# Substitutions in a nanobody against a VRR-NUC domain protein

Target, a VRR-NUC domain-containing protein from Selenomonadaceae: MTDILEKEIEKKLKARLEKSGCLVLKFVSPGNAGVPDRLIITPSGRMCFVELKRPGGKLRPLQKLWRGKLRRYQVEYFKVENEIEIEKVLEWTKKEGDAK

Starting nanobody: QVQLVESGGGLVQAGGSLRLSCAASGYTRRIQIMGWFRQAPGKEREGVAAMLIPLGITLYADSVKGRFTISRDKGKNTVYLQMDSLKPEDTATYYCAAGGGSEGLESYLQWGQGTQVTVSS

Structure prediction before any mutation:
Amino acid sequence: MTDILEKEIEKKLKARLEKSGCLVLKFVSPGNAGVPDRLIITPSGRMCFVELKRPGGKLRPLQKLWRGKLRRYQVEYFKVENEIEIEKVLEWTKKEGDAK
Amino acid sequence: QVQLVESGGGLVQAGGSLRLSCAASGYTRRIQIMGWFRQAPGKEREGVAAMLIPLGITLYADSVKGRFTISRDKGKNTVYLQMDSLKPEDTATYYCAAGGGSEGLESYLQWGQGTQVTVSS
């Protein structure tokens, strides 16, 4: 029941990312609690994880720990709870300046 | 360019096991992810298992968790997919993929040619 808004956000994020040519993958990582459940891979091979939340949702402590760990290994992380964060992910997927 | 060579597919009875291999060669220095995808006829390609190479983190689709194990041969860019307790629903063409940037370059996911896995009931 409480998942309805999260599913709507997921659907929109997936549709827009796939339209941009990205892979949107859903995985679990046994033994690694708090790893985000979406992996995004751009056409250029860059990757980020996305943690989906309903509006107002908060990261749990293990999710925050994984955010820091992934970022240290140059794997970007987004918490997505609304369209503003969807736009941030899309902007991130379009950056080519990293080729330098 | 990265070249990916898959092996290990075949025909197996339900409940059986197969081990797929994927060896990466060429410009492999900066591979960040390697993994397995599958596609059955008329369906979208879906992720099965992957490994984030620097971190060693393994990732699985829910449908294969506990039955499939991804692993890596250290010192080589070779990943394996051990598939146990196979079901007819696992029947698909399995593709290896590798991604991640080369130094200062565009780097798309590279795909293998695919290997058929058929699970008979």

The site centres on the target's strand residues L25, F27, I41, M47 and F49, flanked by a loop around S29 and helical residues W66 and Y73. The nanobody meets it with CDR2, parts of CDR1 and CDR3, and some framework. Numbering is sequential along each chain, not by an antibody scheme.

All structures and changes in binding here are computed, and none is measured. Each trial makes one nanobody substitution in the reference, the best design so far.

## P54Y

P54 in CDR2 rests against the target's Y73. What P54Y does is reduce predicted binding. The variant has no reliable pose, but proline's compact, rigid ring may help shape this loop.

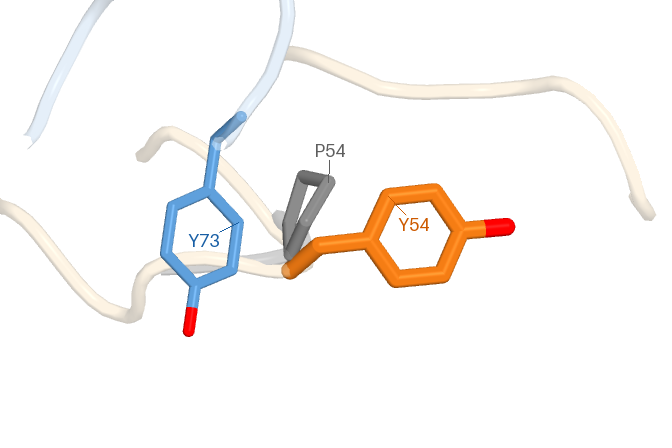
P54Y beside target Y73, overlaid on the earlier pose, with the old side chain gray, the new one orange and the target blue. Each close-up shows one of several predicted models, with close polar atoms joined by dashes; the text goes by what most predictions agree on, which may be fewer bonds.

## Y108I

Y108 in CDR3 grazes the target's S44 and G45. The modelled interaction suffers with Y108I. No dependable placement emerges, and such light contacts do not explain the loss.

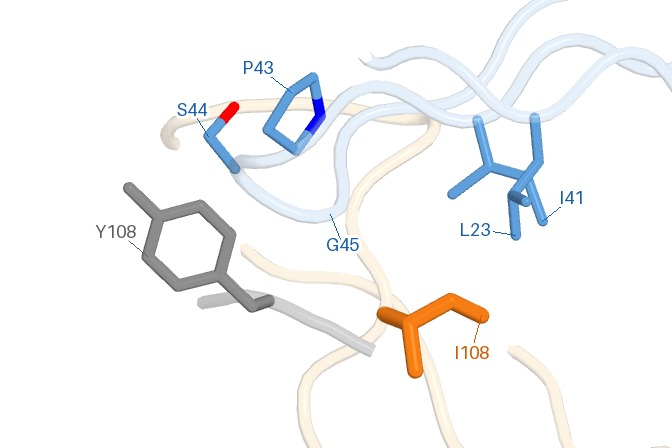
Y108I overlaid on the earlier pose, near target I41, S44 and G45.

## T58H

T58 in CDR2 hydrogen-bonds through its backbone to the target's S29. With T58H, predicted binding comes out about equal to the reference. The bond persists, as suits a contact that needs no particular side chain.

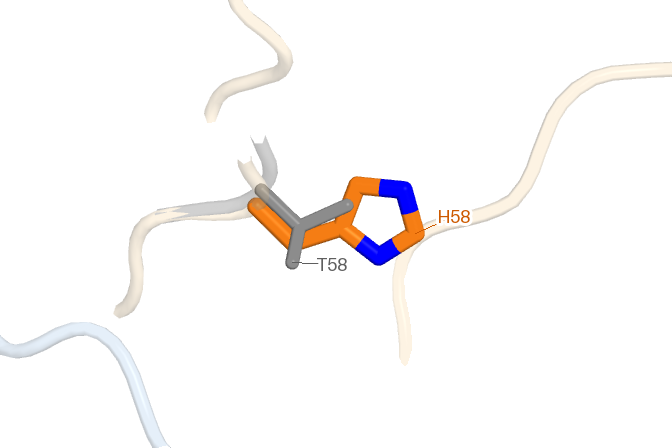
T58H, with no target residue near enough to draw.

## Q32R

Q32 in CDR1 only brushes the target's M47. Computation places Q32R above the reference, and it is carried forward. Arginine is longer and positively charged, but it brushes M47 just as lightly, leaving the gain unexplained.

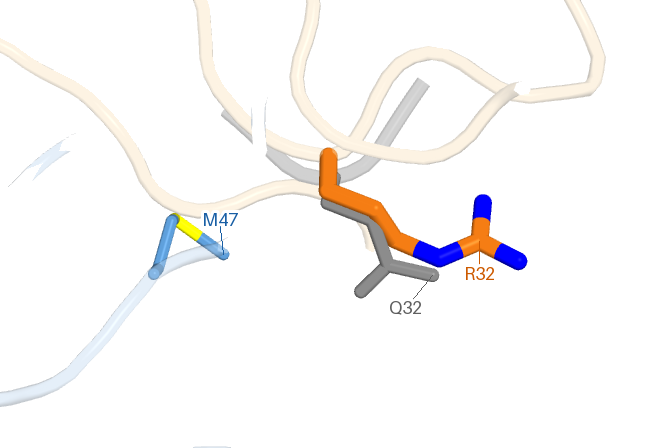
Q32R beside target M47.

## L59I

L59 in CDR2 lies against the target's F27 and F49. The L59I variant is predicted to bind less tightly than the reference. Its pose is uncertain; branching nearer the backbone may fit these rings less well.

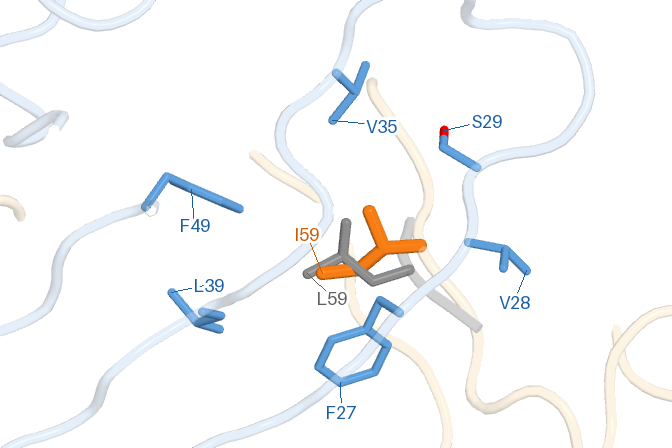
L59I among target F27, V35, L39 and F49.

## L59Y

Tyrosine now replaces the same leucine on the target's F27 and F49. With L59Y, predicted binding weakens sharply. No convincing pose results, and a large ring with a polar tip may be hard to accommodate here.

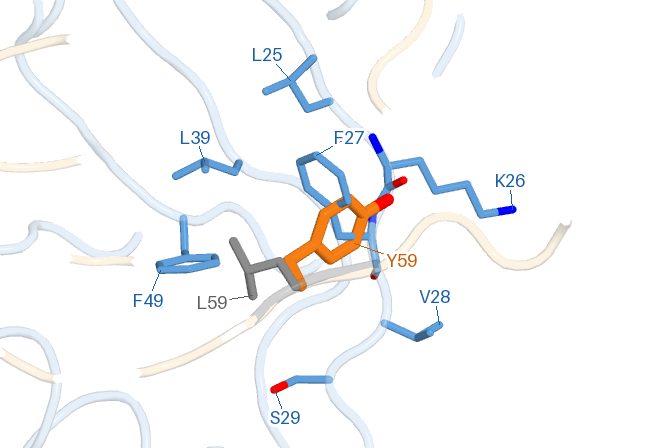
L59Y overlaid on the earlier pose, near target F27, L39 and F49.

## L55N

L55 in CDR2 leans on the target's Y73. What L55N does is greatly reduce expected binding. The model settles on no clear pose. Asparagine is similar in size but polar, which suggests that nonpolar contact with the ring matters.

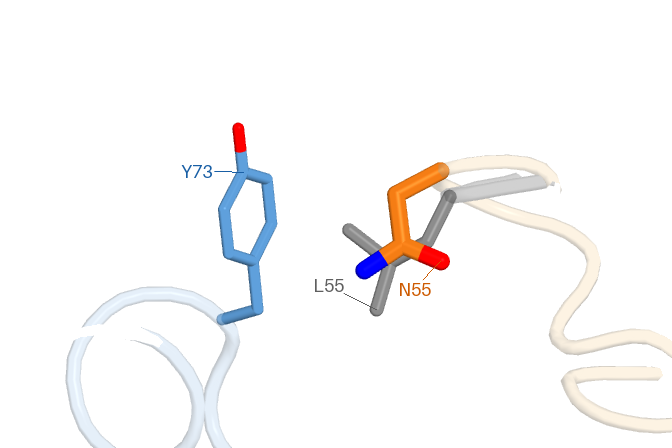
L55N overlaid on the earlier pose, beside target Y73.

## I33V

I33 in CDR1 sits against the target's M47. The predicted interaction suffers with I33V. Valine still reaches M47 but, being one carbon smaller, probably covers it less fully.

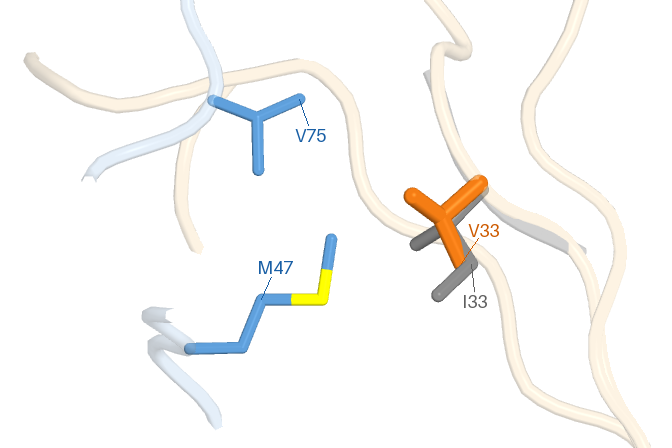
I33V near target M47 and V75, with the old binder overlaid on the new pose.

## G100F

G100 in CDR3 makes only faint contact with the target's G45. With G100F, computed binding comes out weaker than for the reference. The placement is unreliable; the loop may need glycine's small size or flexibility.

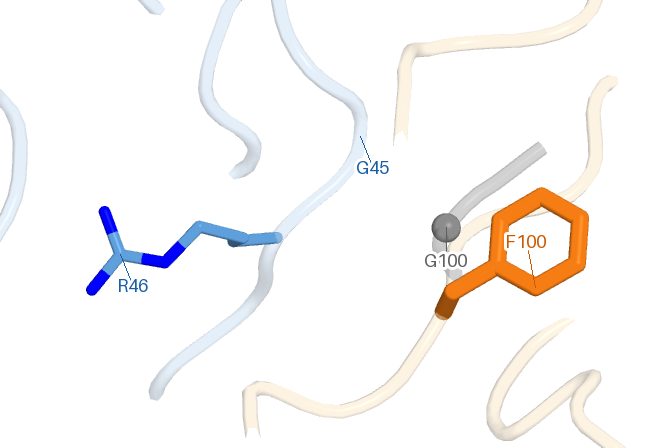
G100F near target G45 and R46.

## G100L

Leucine next replaces this glycine at the edge of the target's G45. Prediction places G100L below the reference. L100 finds no lasting contact, although nanobody R32 gains a hydrogen bond to the target's Y73 backbone, and nanobody F37 and I57 reach target I41 and N32, respectively. These additions evidently do not make up for replacing glycine.

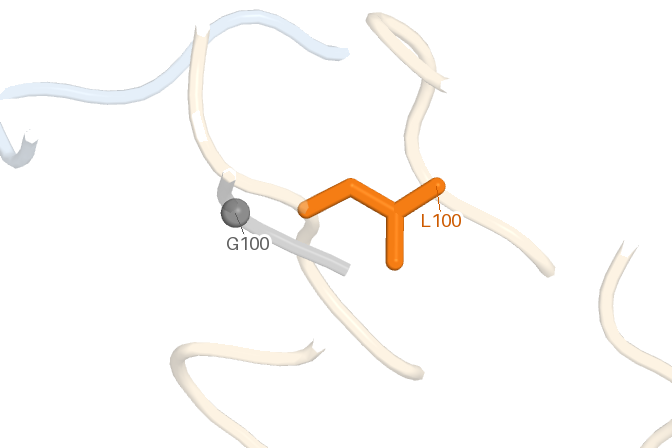
G100L, with the old binder overlaid on the new pose and no target residue near enough to draw.

## G101Q

G101 in CDR3 has no persistent contact with the target. The G101Q variant is predicted to bind far more tightly and becomes the reference. Glutamine makes no persistent contact either, so contacts do not explain the gain. It might restrain a flexible loop.

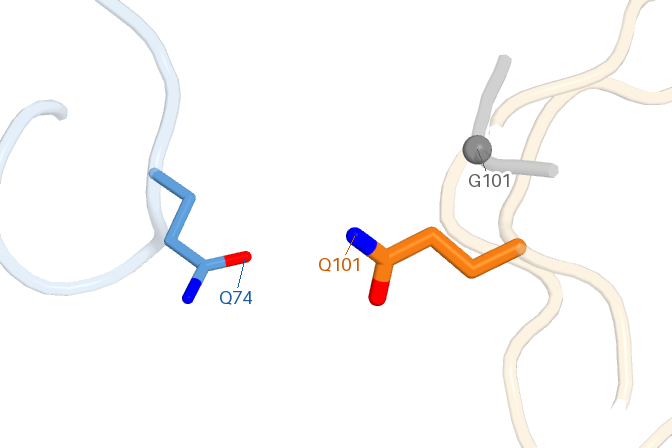
G101Q near target Q74.

## I57L

I57 in CDR2 touches the target's W66. With I57L, predicted binding improves, and the substitution joins Q32R and G101Q in the reference. Leucine keeps W66 and adds target N32 and V35. Branching farther from the backbone seems to let it span the helix and the loop.

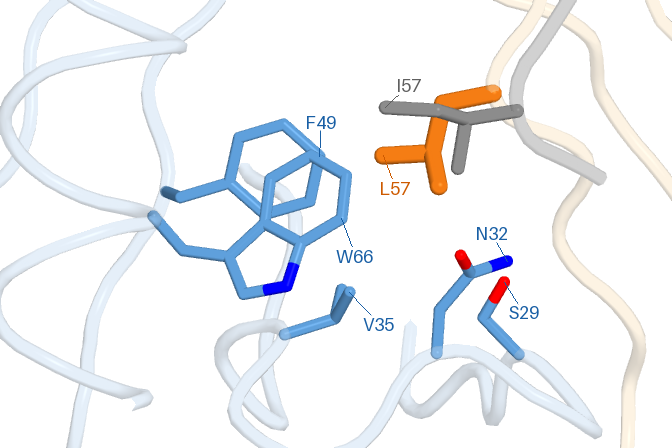
I57L among target N32, V35 and W66.

## A50P

A50 in CDR2 tucks against the target's F27. What A50P does is cut predicted binding severely. Proline keeps F27, and nanobody R32 settles onto target M47, but nanobody F37 and W111 lose target L23, and nanobody L109 loses target I41. Proline's constrained backbone may distort the binding face well beyond position 50.

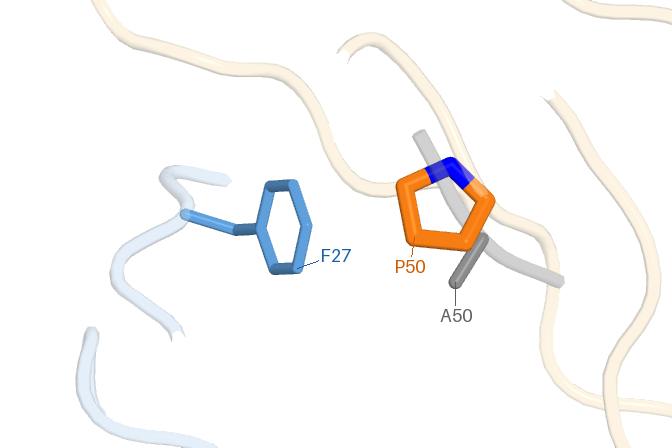
A50P beside target F27.

## L59V

Valine is tried at L59, which bridges the target's F27 and F49. The computed interaction suffers with L59V. Valine holds only F27, while nanobody L57 picks up F49. As with isoleucine, early branching seems a poor fit, and valine also lacks reach.

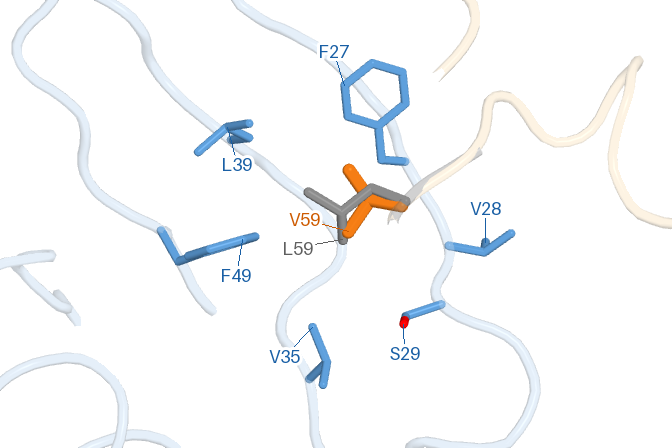
L59V near target F27, V35 and F49.

## T58K

Lysine replaces T58, whose backbone bonds to the target's S29. With T58K, predicted binding comes out roughly equal to the reference, which keeps threonine. The bond survives as it does with histidine, again suggesting that the side chain matters little.

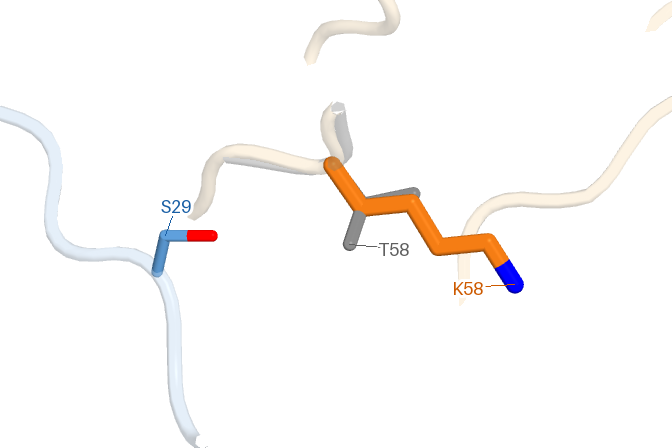
T58K beside target S29.

## L57F

L57 contacts the target's N32, V35 and W66. Modelling places L57F far below the reference. Phenylalanine retains V35 and W66 but loses N32. Elsewhere, nanobody R32 loses the hydrogen bond that the reference now makes to the target's Y73 backbone, and nanobody S107 leaves target S44. The larger ring may shift the whole binder.

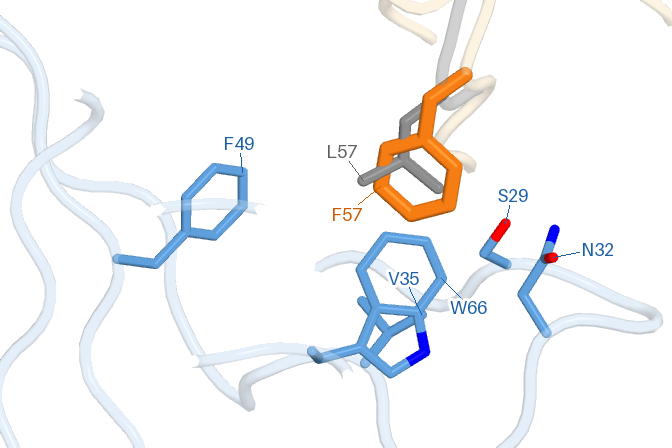
L57F among target N32, V35 and W66.

## S107T

S107 in CDR3 rests on the target's S44. The S107T variant is predicted to bind about as tightly as the reference and is not carried forward. Threonine hydrogen-bonds to the S44 backbone and touches target R46, G97 and D98, yet these contacts bring no clear benefit.

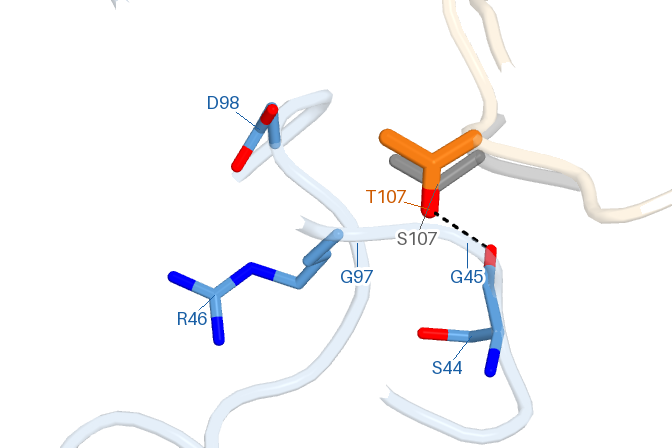
S107T near target S44, R46, G97 and D98.

## L59F

Phenylalanine takes the place of L59 against the target's F27 and F49. With L59F, predicted binding weakens greatly. The ring keeps both contacts and adds target S29 and V35. Since it lacks tyrosine's hydroxyl and also fares badly, bulk is the likely shared problem.

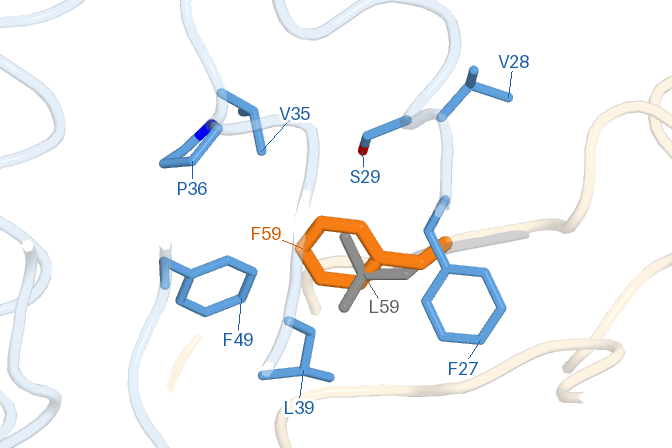
L59F among target F27, S29, V35 and F49.

## L59K

Lysine is tried at L59, again facing the target's F27 and F49. What L59K does is sharply reduce predicted binding. No trustworthy pose emerges, and burying a charge in this nonpolar patch would probably be costly.

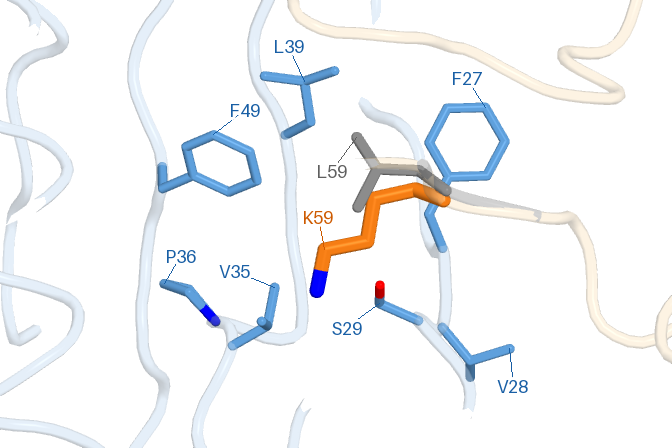
L59K overlaid on the earlier pose, near target F27, L39 and F49.

## The resulting design

The best design is Q32R+I57L+G101Q. It has a confidently modelled interface and is predicted to bind far better than the start.

Final nanobody: QVQLVESGGGLVQAGGSLRLSCAASGYTRRIRIMGWFRQAPGKEREGVAAMLIPLGLTLYADSVKGRFTISRDKGKNTVYLQMDSLKPEDTATYYCAAGGQSEGLESYLQWGQGTQVTVSS

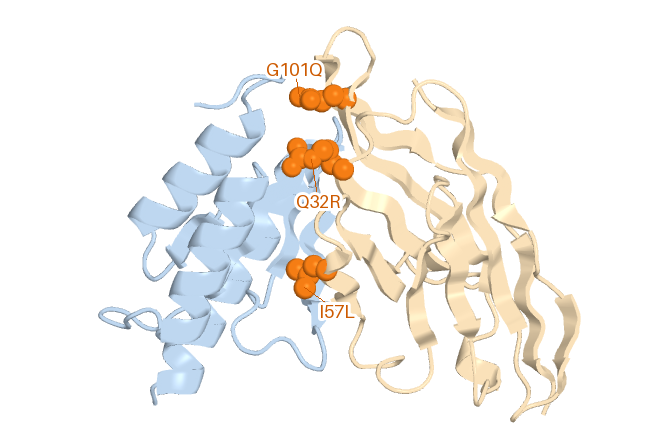
The final complex, with the target pale blue, the binder pale orange and side chains that differ from the start as orange spheres.

## What this target wants

The predictions favor closely fitted aliphatic side chains on the target's aromatic and methionine surfaces. In CDR2, that means L59 on target F27 and F49, L57 on target N32, V35 and W66, and L55 on target K69 and Y73. Nanobody P54 on target Y73, A50 on F27 and I33 on M47 each beat the one alternative tried. Nanobody F37, L52, L109 and W111 extend the nonpolar face but are untested.

Hydrogen bonds mostly involve backbone: nanobody T58, Y60 and Y108 use theirs to reach target S29, V28 and S44, respectively, and position 58 tolerates histidine or lysine. Nanobody R32, which bonds to the target's Y73 backbone in the final model, is favored over glutamine. So is Q101 over glycine, despite making no lasting contact.

The predictions argue against aromatic or beta-branched residues at 57 and 59, charge at 59, a polar residue at 55, proline at 50, isoleucine at 108 and bulky replacements for G100. Extra contacts alone, as in L59F and S107T, do not make for better predicted binding.